Mutational analysis of an antibody Fv designed against HlyU

The target was the bacterial transcriptional activator HlyU: MPYLKGAPMNLQEMEKNSAKAVVLLKAMANERRLQILCMLLDNELSVGELSSRLELSQSALSQHLAWLRRDGLVNTRKEAQTVFYTLSSTEVKAMIELLHRLYCQANQ

The starting Fv comprised a heavy chain (HC) and a light chain (LC), each numbered sequentially: VH: QVQLQQWGAGLLKPSETLSLTCAVYGGSLFYRLLSWIRQPPGKGLEWIGEILLGVKPLYNPSLKSRVTMSVDTSKNQFSLKVSSVTAADTAVYFCARIEKIKRAMGVWGKGTTVTVSS VL: QSVLTQPPSASGTPGQRVSISCSGSSSNIGSNFVWWYQQLPGTAPKLLIFHNNERPSGVPDRFSGSKSGTSASLAISGLRSEDEADYYCAALDSSTYAIVFGTGTKVTVL

Predicted structure:
């Protein structure tokens, strides 16, 4: 039988890696959160900018952003009273790039 | 590396629609803010608007009723239309792409001169 | 609607320090980062300063930016003839989510 992976992993490592993947997938499994992550891929945007572009109330947006912050997928920077968001997860970047290749490639 | 080439220059008459196109070379339109900026002769810069594919574009409020921006993903191009032009729309028009995380227009086209006759 | 106010001109001799002010409001400079752009004659603008005081790679450290309250400033130390250009500040305005530019400052090297 051919090997399906490069190095052996014990069961504890497999379970830990699966748990991390599930956290990521659950955070991305919402149309609005996925849109937010895509907007932040190579941008730094305030709450107001995200809200206005998504046509989403600031309270609803704040709940989505709280989820993304809790899971470590976004970072914040303050300027005066304005909070700016950036994407912090390399795994989320890789997932969005993969989804782009599968669904959105411009060179059909 | 990334370069922007723009065209659509011309002499327009009042009430016509201005139409400009910007092509992106060496980079992608996806996940990047794309902008148009204009500069009337001898005057300063004026932001027209910006677009991020798949979400609502944002426009300068003073121009919003006359401005439409669009993206053609198959050609790696984005476009500007300004309807009902007057002499006040005479300007050099620049396209730009936002640089990563700097939130700044870091890559600019060379500009396209548009003249609206009287 | 809103515009950031800059002096129309500034000048200095080679080696001098020139400062350019940029005055805005609580909804733009007071709430958001300031950018500065340099426009050499006959060319498109180029990013000079972002995040109030940070320089992109390739911009000399004699260019510096600062911000206080609703005002920002660009300083050019060790002025050189190649610095003769138009300079524009810019900021997001939180009341419109539009980017507003300053009125522009022409720097002349005497």
């Amino acid at each position: 039988m051919p090997y399906l992976k490069g190095a052996p992993m014990n069961l504890q490592e497999m379970e830990k890696n699966s748990a991390k993947a599930v956290v990521l997938l659950k955070a991305m499994a919402n149309e609005r959160r996925l849109q937010i992550l895509c907007m932040l891929l190579d941008n730094e945007l305030s709450v107001g900018e995200l809200s206005s572009r998504l046509e989403l109330s600031q309270s609803a947006l704040s709940q989505h952003l709280a989820w993304l912050r809790r899971d470590g997928l976004v970072n914040t920077r303050k300027e005066a009273q304005t909070v700016f968001y950036t994407l912090s997860s390399t795994e989320v970047k890789a997932m969005i790039e993969l989804l782009h290749r599968l669904y959105c490639q411009a060179n059909q | 590396q990334v370069q922007l080439q723009q065209w659509g220059a011309g002499l327009l008459k009042p009430s016509e629609t201005l139409s400009l196109t910007c092509a992106v070379y060496g980079g992608s339109l996806f996940y990047r803010l794309l902008s148009w900026i204009r500069q009337p002769p001898g005057k300063g810069l004026e932001w027209i608007g910006e677009i991020l594919l798949g979400v609502k574009p944002l426009y300068n409020p003073s121009l919003k009723s006359r401005v439409t921006m669009s993206v053609d993903t198959s050609k790696n191009q984005f476009s500007l239309k300004v309807s009902s032009v007057t002499a006040a729309d005479t300007a050099v028009y620049f396209c730009a792409r936002i640089e990563k995380i700097k939130r700044a227009m870091g890559v600019w086209g060379k500009g396209t001169t548009v003249t609206v006759s009287s | 609607q809103s515009v950031l106010t800059q002096p129309p001109s500034a000048s200095g001799t080679p080696g001098q320090r020139v400062s350019i002010s940029c005055s805005g409001s609580s909804s733009n400079i007071g709430s958001n980062f300031v950018w500065w752009y340099q426009q050499l004659p006959g060319t498109a603008p180029k990013l000079l300063i972002f995040h109030n005081n940070e320089r992109p790679s390739g911009v000399p450290d004699r260019f510096s930016g600062s911000k206080s309250g609703t005002s920002a400033s660009l300083a050019i130390s060790g002025l050189r003839s190649e610095d003769e250009a138009d300079y524009y500040c810019a900021a997001l305005d939180s009341s419109t989510y539009a980017i507003v530019f300053g009125t522009g400052t022409k720097v002349t090297v005497l």

All structures and effects described here were predicted computationally, and binding was never measured.

Round 1. HC Y31L, in CDR-H1, greatly reduced predicted binding. The tyrosine had rested against target C38, L41, I96 and H100 and hydrogen bonded to H100, while its backbone bonded to target N43. With leucine, the complex could not be modelled reliably. Leucine is hydrophobic but shorter and has neither ring nor hydroxyl, which suggested that hydrophobicity alone did not satisfy this largely helical patch. The starting design remained the parent sequence.

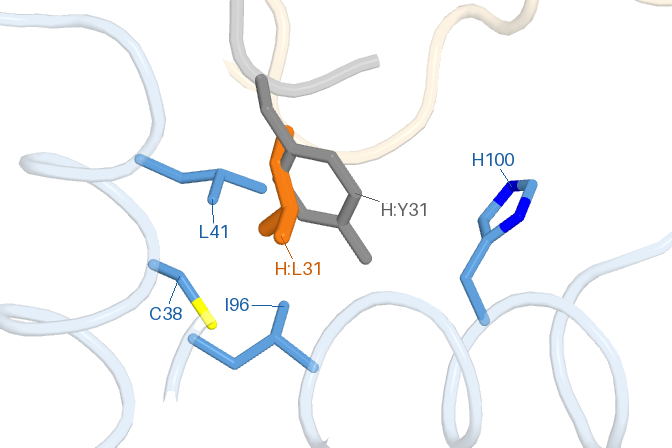
HC Y31L, with the old side chain in gray, the new one in orange, and target C38, L41, I96 and H100 in blue. Only one of the repeated predictions is pictured each time, with dashes for its possible hydrogen bonds; the text goes by what most predictions agree on, which may be fewer bonds.

Round 2. Mutating the neighbouring residue, HC F30H, gave a variant that ranked far worse than the parent sequence. The phenylalanine had lain against target H100, whereas the histidine variant had no dependable placement on the target. A smaller, more polar ring was probably a poor substitute in this nonpolar contact, and the mutation was discarded.

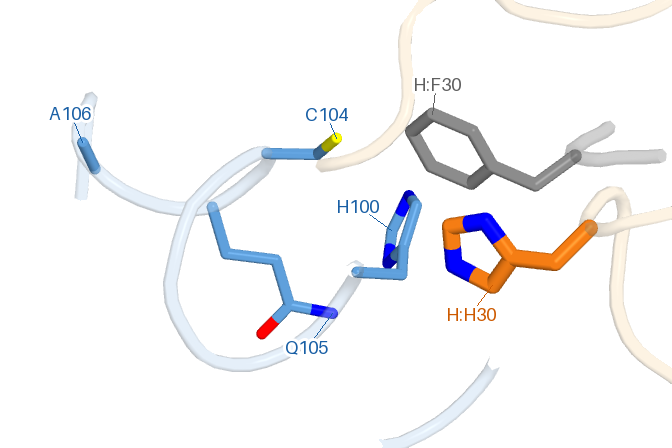
HC F30H beside target H100, C104, Q105 and A106.

Round 3. With LC S31G, in CDR-L1, the modelled interaction became weaker. The serine had hydrogen bonded to target T82 through its backbone, and the variant's binding mode was uncertain. Glycine could in principle make the same bond, so the contacts did not explain the loss directly. Added flexibility in the loop was one possible cause. Serine was retained.

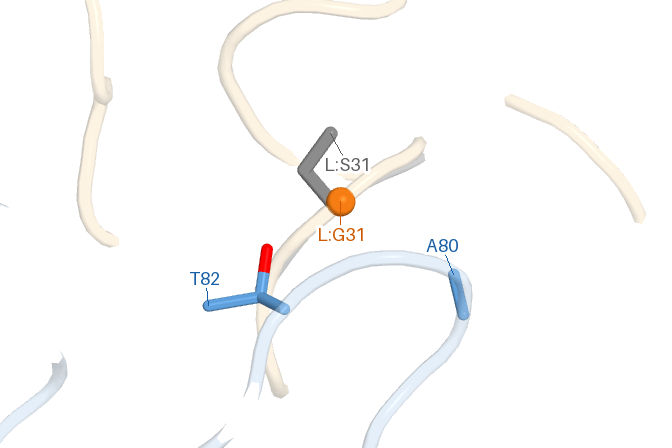
LC S31G near target A80 and T82.

Round 4. The CDR-L2 variant LC N52Y was predicted to bind much more weakly and was set aside. The asparagine had formed a hydrogen bond with target E79, on a strand, but no trustworthy arrangement of the chains emerged with tyrosine. The large aromatic side chain may have been difficult to accommodate where a compact amide had fitted.

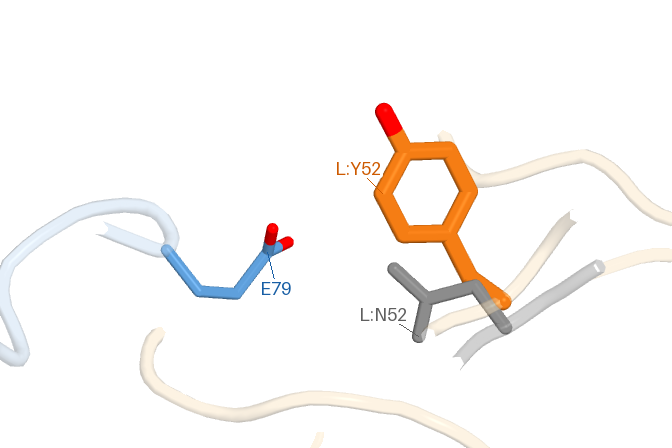
LC N52Y and target E79.

Round 5. LC F33D, in CDR-L1, improved predicted binding. The phenylalanine had contacted the strand residues R77, E79 and F84 of the target, and aspartate exchanged this packing for a salt bridge with R77. It also brought a negative charge close to target E44 and E79, and HC R103 lost its contact with target F84. Pairing with the arginine apparently outweighed these costs on so charged a surface. The variant became the parent sequence.

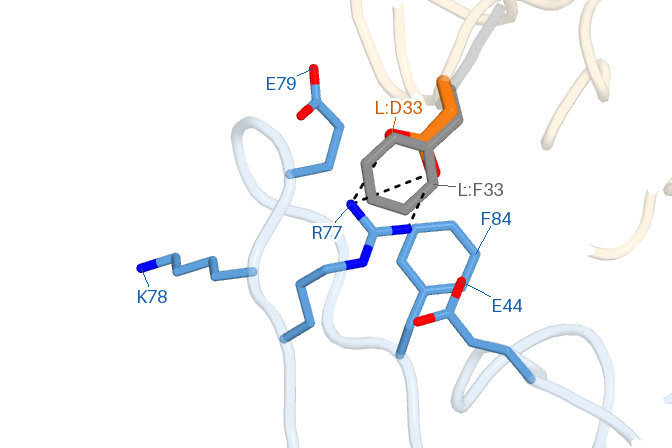
LC F33D among target E44, R77, K78, E79 and F84.

Round 6. HC Y31L was tested again, now alongside LC D33, and ranked far below the new parent sequence. The tyrosine's contacts with target C38, L41, N43, I96 and H100 again gave way to an unreliable model. The light chain's new salt bridge, at another part of the site, evidently could not compensate, and tyrosine was kept.

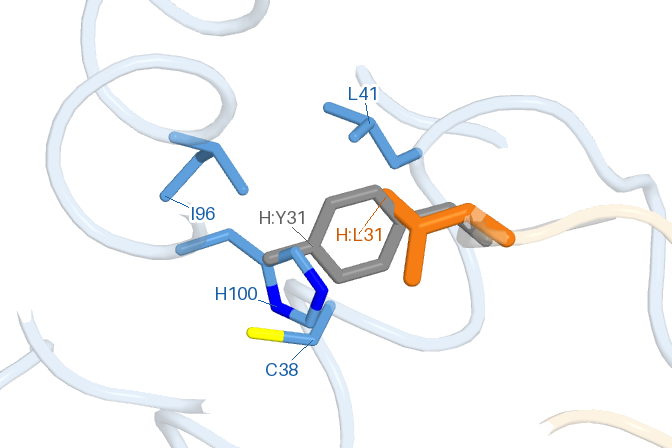
HC Y31L shown against target C38, L41, I96 and H100.

Round 7. Predicted binding was essentially unchanged by LC N52G. The hydrogen bond to target E79 disappeared, and glycine made no persistent contact in its place. That bond therefore seemed to contribute little, and the penalty for tyrosine in round 4 more likely arose from added bulk than from loss of the amide. The parent sequence kept its asparagine.

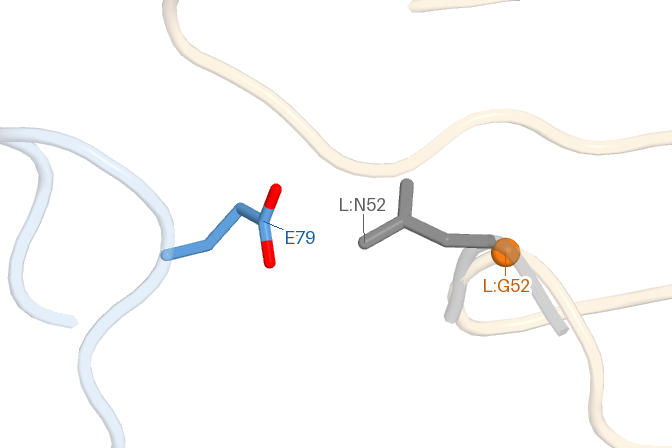
LC N52G next to target E79.

Round 8. HC Y31R weakened the modelled interaction. Arginine still touched target H100, but it reproduced neither the tyrosine's packing against target C38, L41 and I96 nor its hydrogen bonds. Elsewhere, LC Y97 lost contact with target E49. Taken with the leucine variant, this suggested that the patch suited a broad ring with a polar tip better than either an aliphatic or a charged chain. The mutation was not carried forward.

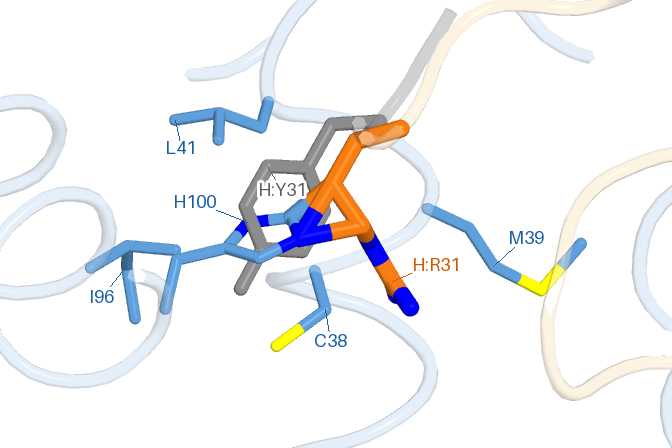
HC Y31R with target C38, M39, L41, I96 and H100.

Round 9. A large fall in predicted binding followed HC E50Y, in CDR-H2. The glutamate had lain against target R53 and formed a salt bridge with it, despite the nearby negative charge of target E49. The variant could not be positioned with confidence. Any relief of repulsion was presumably outweighed by the lost charge pair, the bulk of tyrosine, or both, and glutamate stayed.

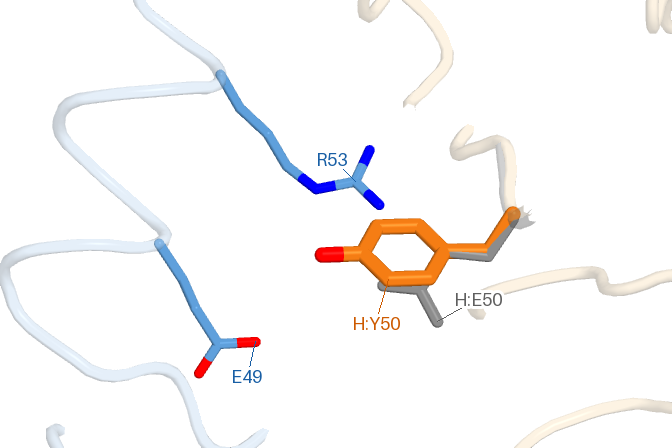
HC E50Y superimposed on the pose of the parent sequence, with target E49 and R53.

Round 10. The variant carrying HC F30E ranked much worse and was dropped. In place of the phenylalanine's contact with target H100, the prediction offered no well-defined interface. Both histidine and glutamate had now fared badly here, consistent with a preference for a large nonpolar side chain, although a role in shaping CDR-H1 could not be excluded.

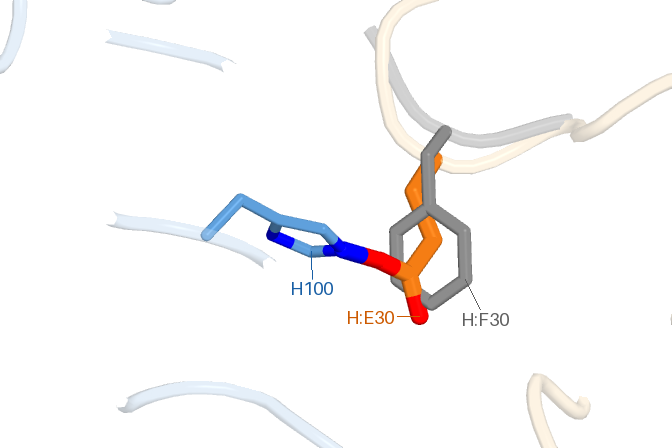
HC F30E and target H100.

Round 11. Reversing a charge in CDR-H2 with HC K56E made the modelled interaction far weaker. In the parent sequence, the lysine had contacted target R53 and E55, with a hydrogen bond from its backbone to R53; in the starting design it had formed a salt bridge with E55. The variant's contacts could not be assigned reliably, but repulsion between the new glutamate and target E55 was a plausible cause. Lysine was retained.

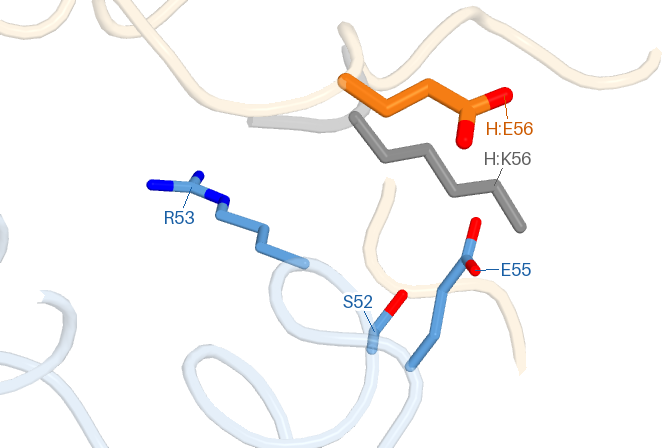
HC K56E alongside target S52, R53 and E55.

Round 12. LC Y97G, in CDR-L3, sharply reduced predicted binding. The tyrosine had covered G48, E49 and S52 on a target helix, and without it no convincing complex was obtained. Small residues such as glycine and serine leave a shallow helical surface on which a ring can lie, and removing the side chain probably left that surface uncovered. The parent sequence was kept.

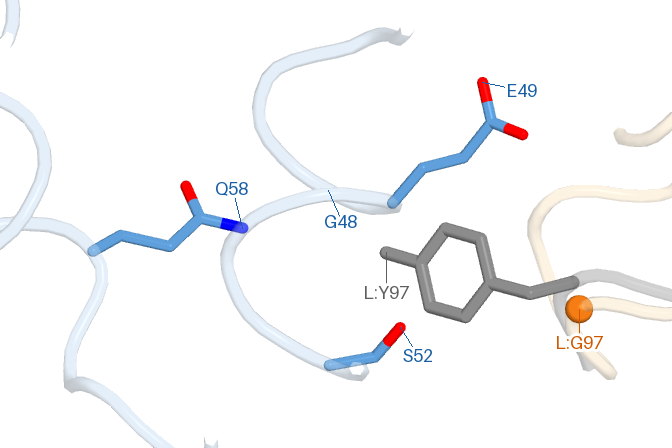
LC Y97G overlaid on the pose of the parent sequence, with target G48, E49, S52 and Q58.

Round 13. HC I101S, in CDR-H3, ranked about level with the parent sequence. The isoleucine had touched target T86, whereas serine had no lasting contact with the target. This hydrophobic contact thus appeared dispensable, but the mutation offered no clear advantage and was not adopted.

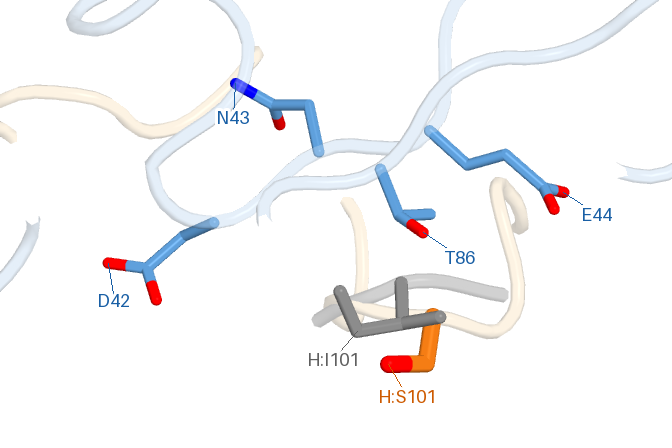
HC I101S near target D42, N43, E44 and T86.

Round 14. With LC Y97A, the Fv was predicted to bind far more weakly. As with glycine, the ring's packing over target G48, E49 and S52 gave way to an uncertain binding mode. Because alanine does not loosen a backbone as glycine does, the missing tyrosine side chain was the likelier explanation for both results. Tyrosine remained in place.

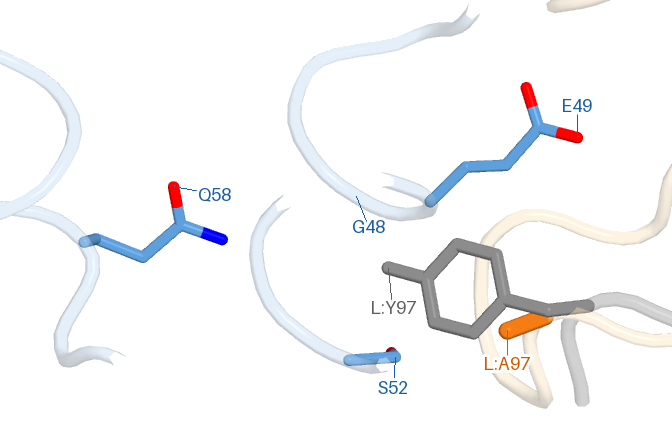
LC Y97A beside target G48, E49, S52 and Q58.

Round 15. The modelled interaction grew stronger with HC I98N, in CDR-H3. The isoleucine had made no consistent contact with the target, but asparagine hydrogen bonded to target N43, and HC I101 gained a contact with target D42. An amide of similar size seemed better matched to this polar target loop and may also have helped CDR-H3 settle against it. The mutation joined LC F33D in the parent sequence.

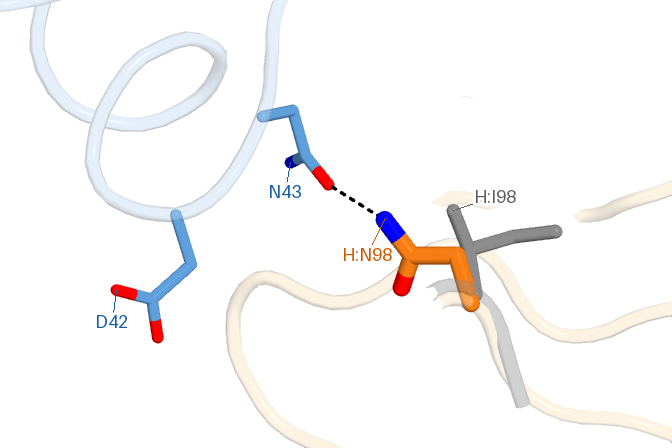
HC I98N with target D42 and N43.

Round 16. LC S31N left predicted binding about where it was. The backbone hydrogen bond to target T82 persisted, and asparagine added a bond to the backbone of target Q81. The new bond may have done little more than replace bonds to water. Tolerance of asparagine but not glycine was consistent with a position that mattered mainly for its backbone conformation. The parent sequence retained serine.

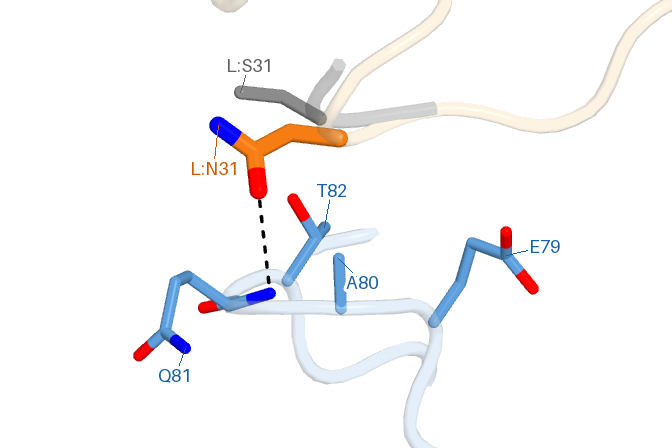
LC S31N alongside target E79, A80, Q81 and T82.

Round 17. The HC I101N variant was predicted to bind more tightly than the parent sequence and replaced it. Asparagine preserved the backbone-to-backbone hydrogen bond with target D42 but gave up the isoleucine's packing against that residue. Elsewhere, HC N98 gained a hydrogen bond to the backbone of target D42, HC L33 met target L45, and HC R103 came to rest against target E49, while HC R32 lost its salt bridge with target D42. The benefit was therefore probably indirect, arising from an adjusted fit of the loops. Serine had been neutral here before HC I98N was present, so the gain could reflect either asparagine itself or its combination with HC N98.

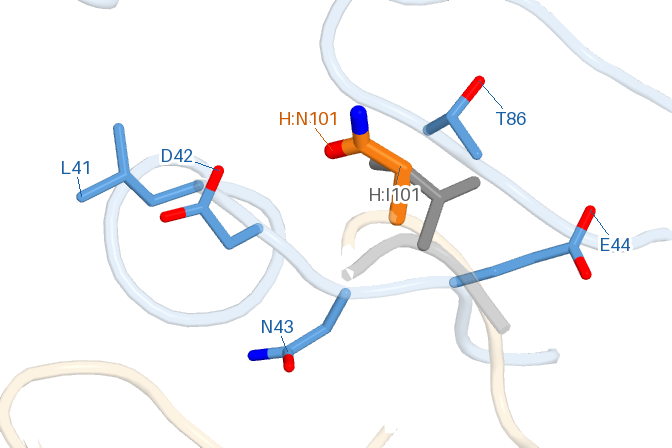
HC I101N among target L41, D42, N43, E44 and T86.

The highest-ranked design of the series carried HC I98N/I101N and LC F33D. It ranked far better than the starting design, and its interface was predicted with confidence.

Its sequence was: VH: QVQLQQWGAGLLKPSETLSLTCAVYGGSLFYRLLSWIRQPPGKGLEWIGEILLGVKPLYNPSLKSRVTMSVDTSKNQFSLKVSSVTAADTAVYFCARNEKNKRAMGVWGKGTTVTVSS VL: QSVLTQPPSASGTPGQRVSISCSGSSSNIGSNDVWWYQQLPGTAPKLLIFHNNERPSGVPDRFSGSKSGTSASLAISGLRSEDEADYYCAALDSSTYAIVFGTGTKVTVL

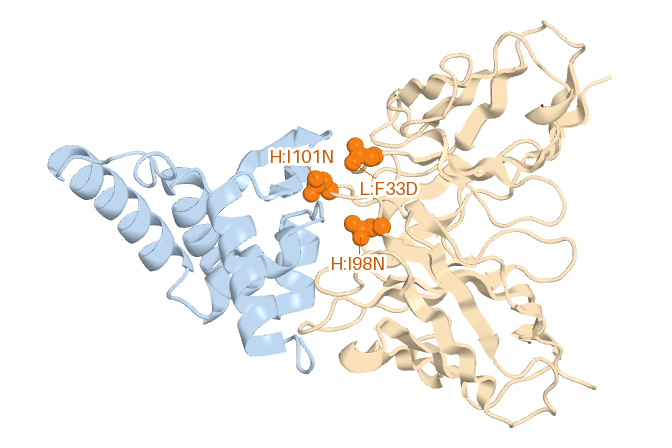
The final complex, with HlyU in pale blue, the Fv in pale orange, and the side chains of HC I98N/I101N and LC F33D as orange spheres.

Overall, the predictions favored a binder that presented aromatic side chains to the helices of HlyU. These were tyrosine at HC 31 against target C38, L41, I96 and H100, phenylalanine at HC 30 against target H100, and tyrosine at LC 97 over target G48, E49 and S52. Every replacement tried at these positions reduced predicted binding. HC L52, V55 and L58 supplied further packing around target M39 and R53, although their importance was not tested.

At the charged and polar parts of the site, the predictions favored complementary partners: glutamate at HC 50 for target R53, lysine at HC 56 for target E55, and aspartate rather than phenylalanine at LC 33 for target R77. Beside the target loop containing D42 and N43, asparagine was preferred to isoleucine at HC 98 and, with that change in place, at HC 101.

The changes to avoid, on this computed evidence, were loss of the helix-facing tyrosines or phenylalanine, a negative charge at HC 56, a bulky ring at HC 50 or LC 52, and glycine at LC 31. Side-chain hydrogen bonds from LC 31 and LC 52 appeared to matter less, since adding the former or removing the latter scarcely altered predicted binding.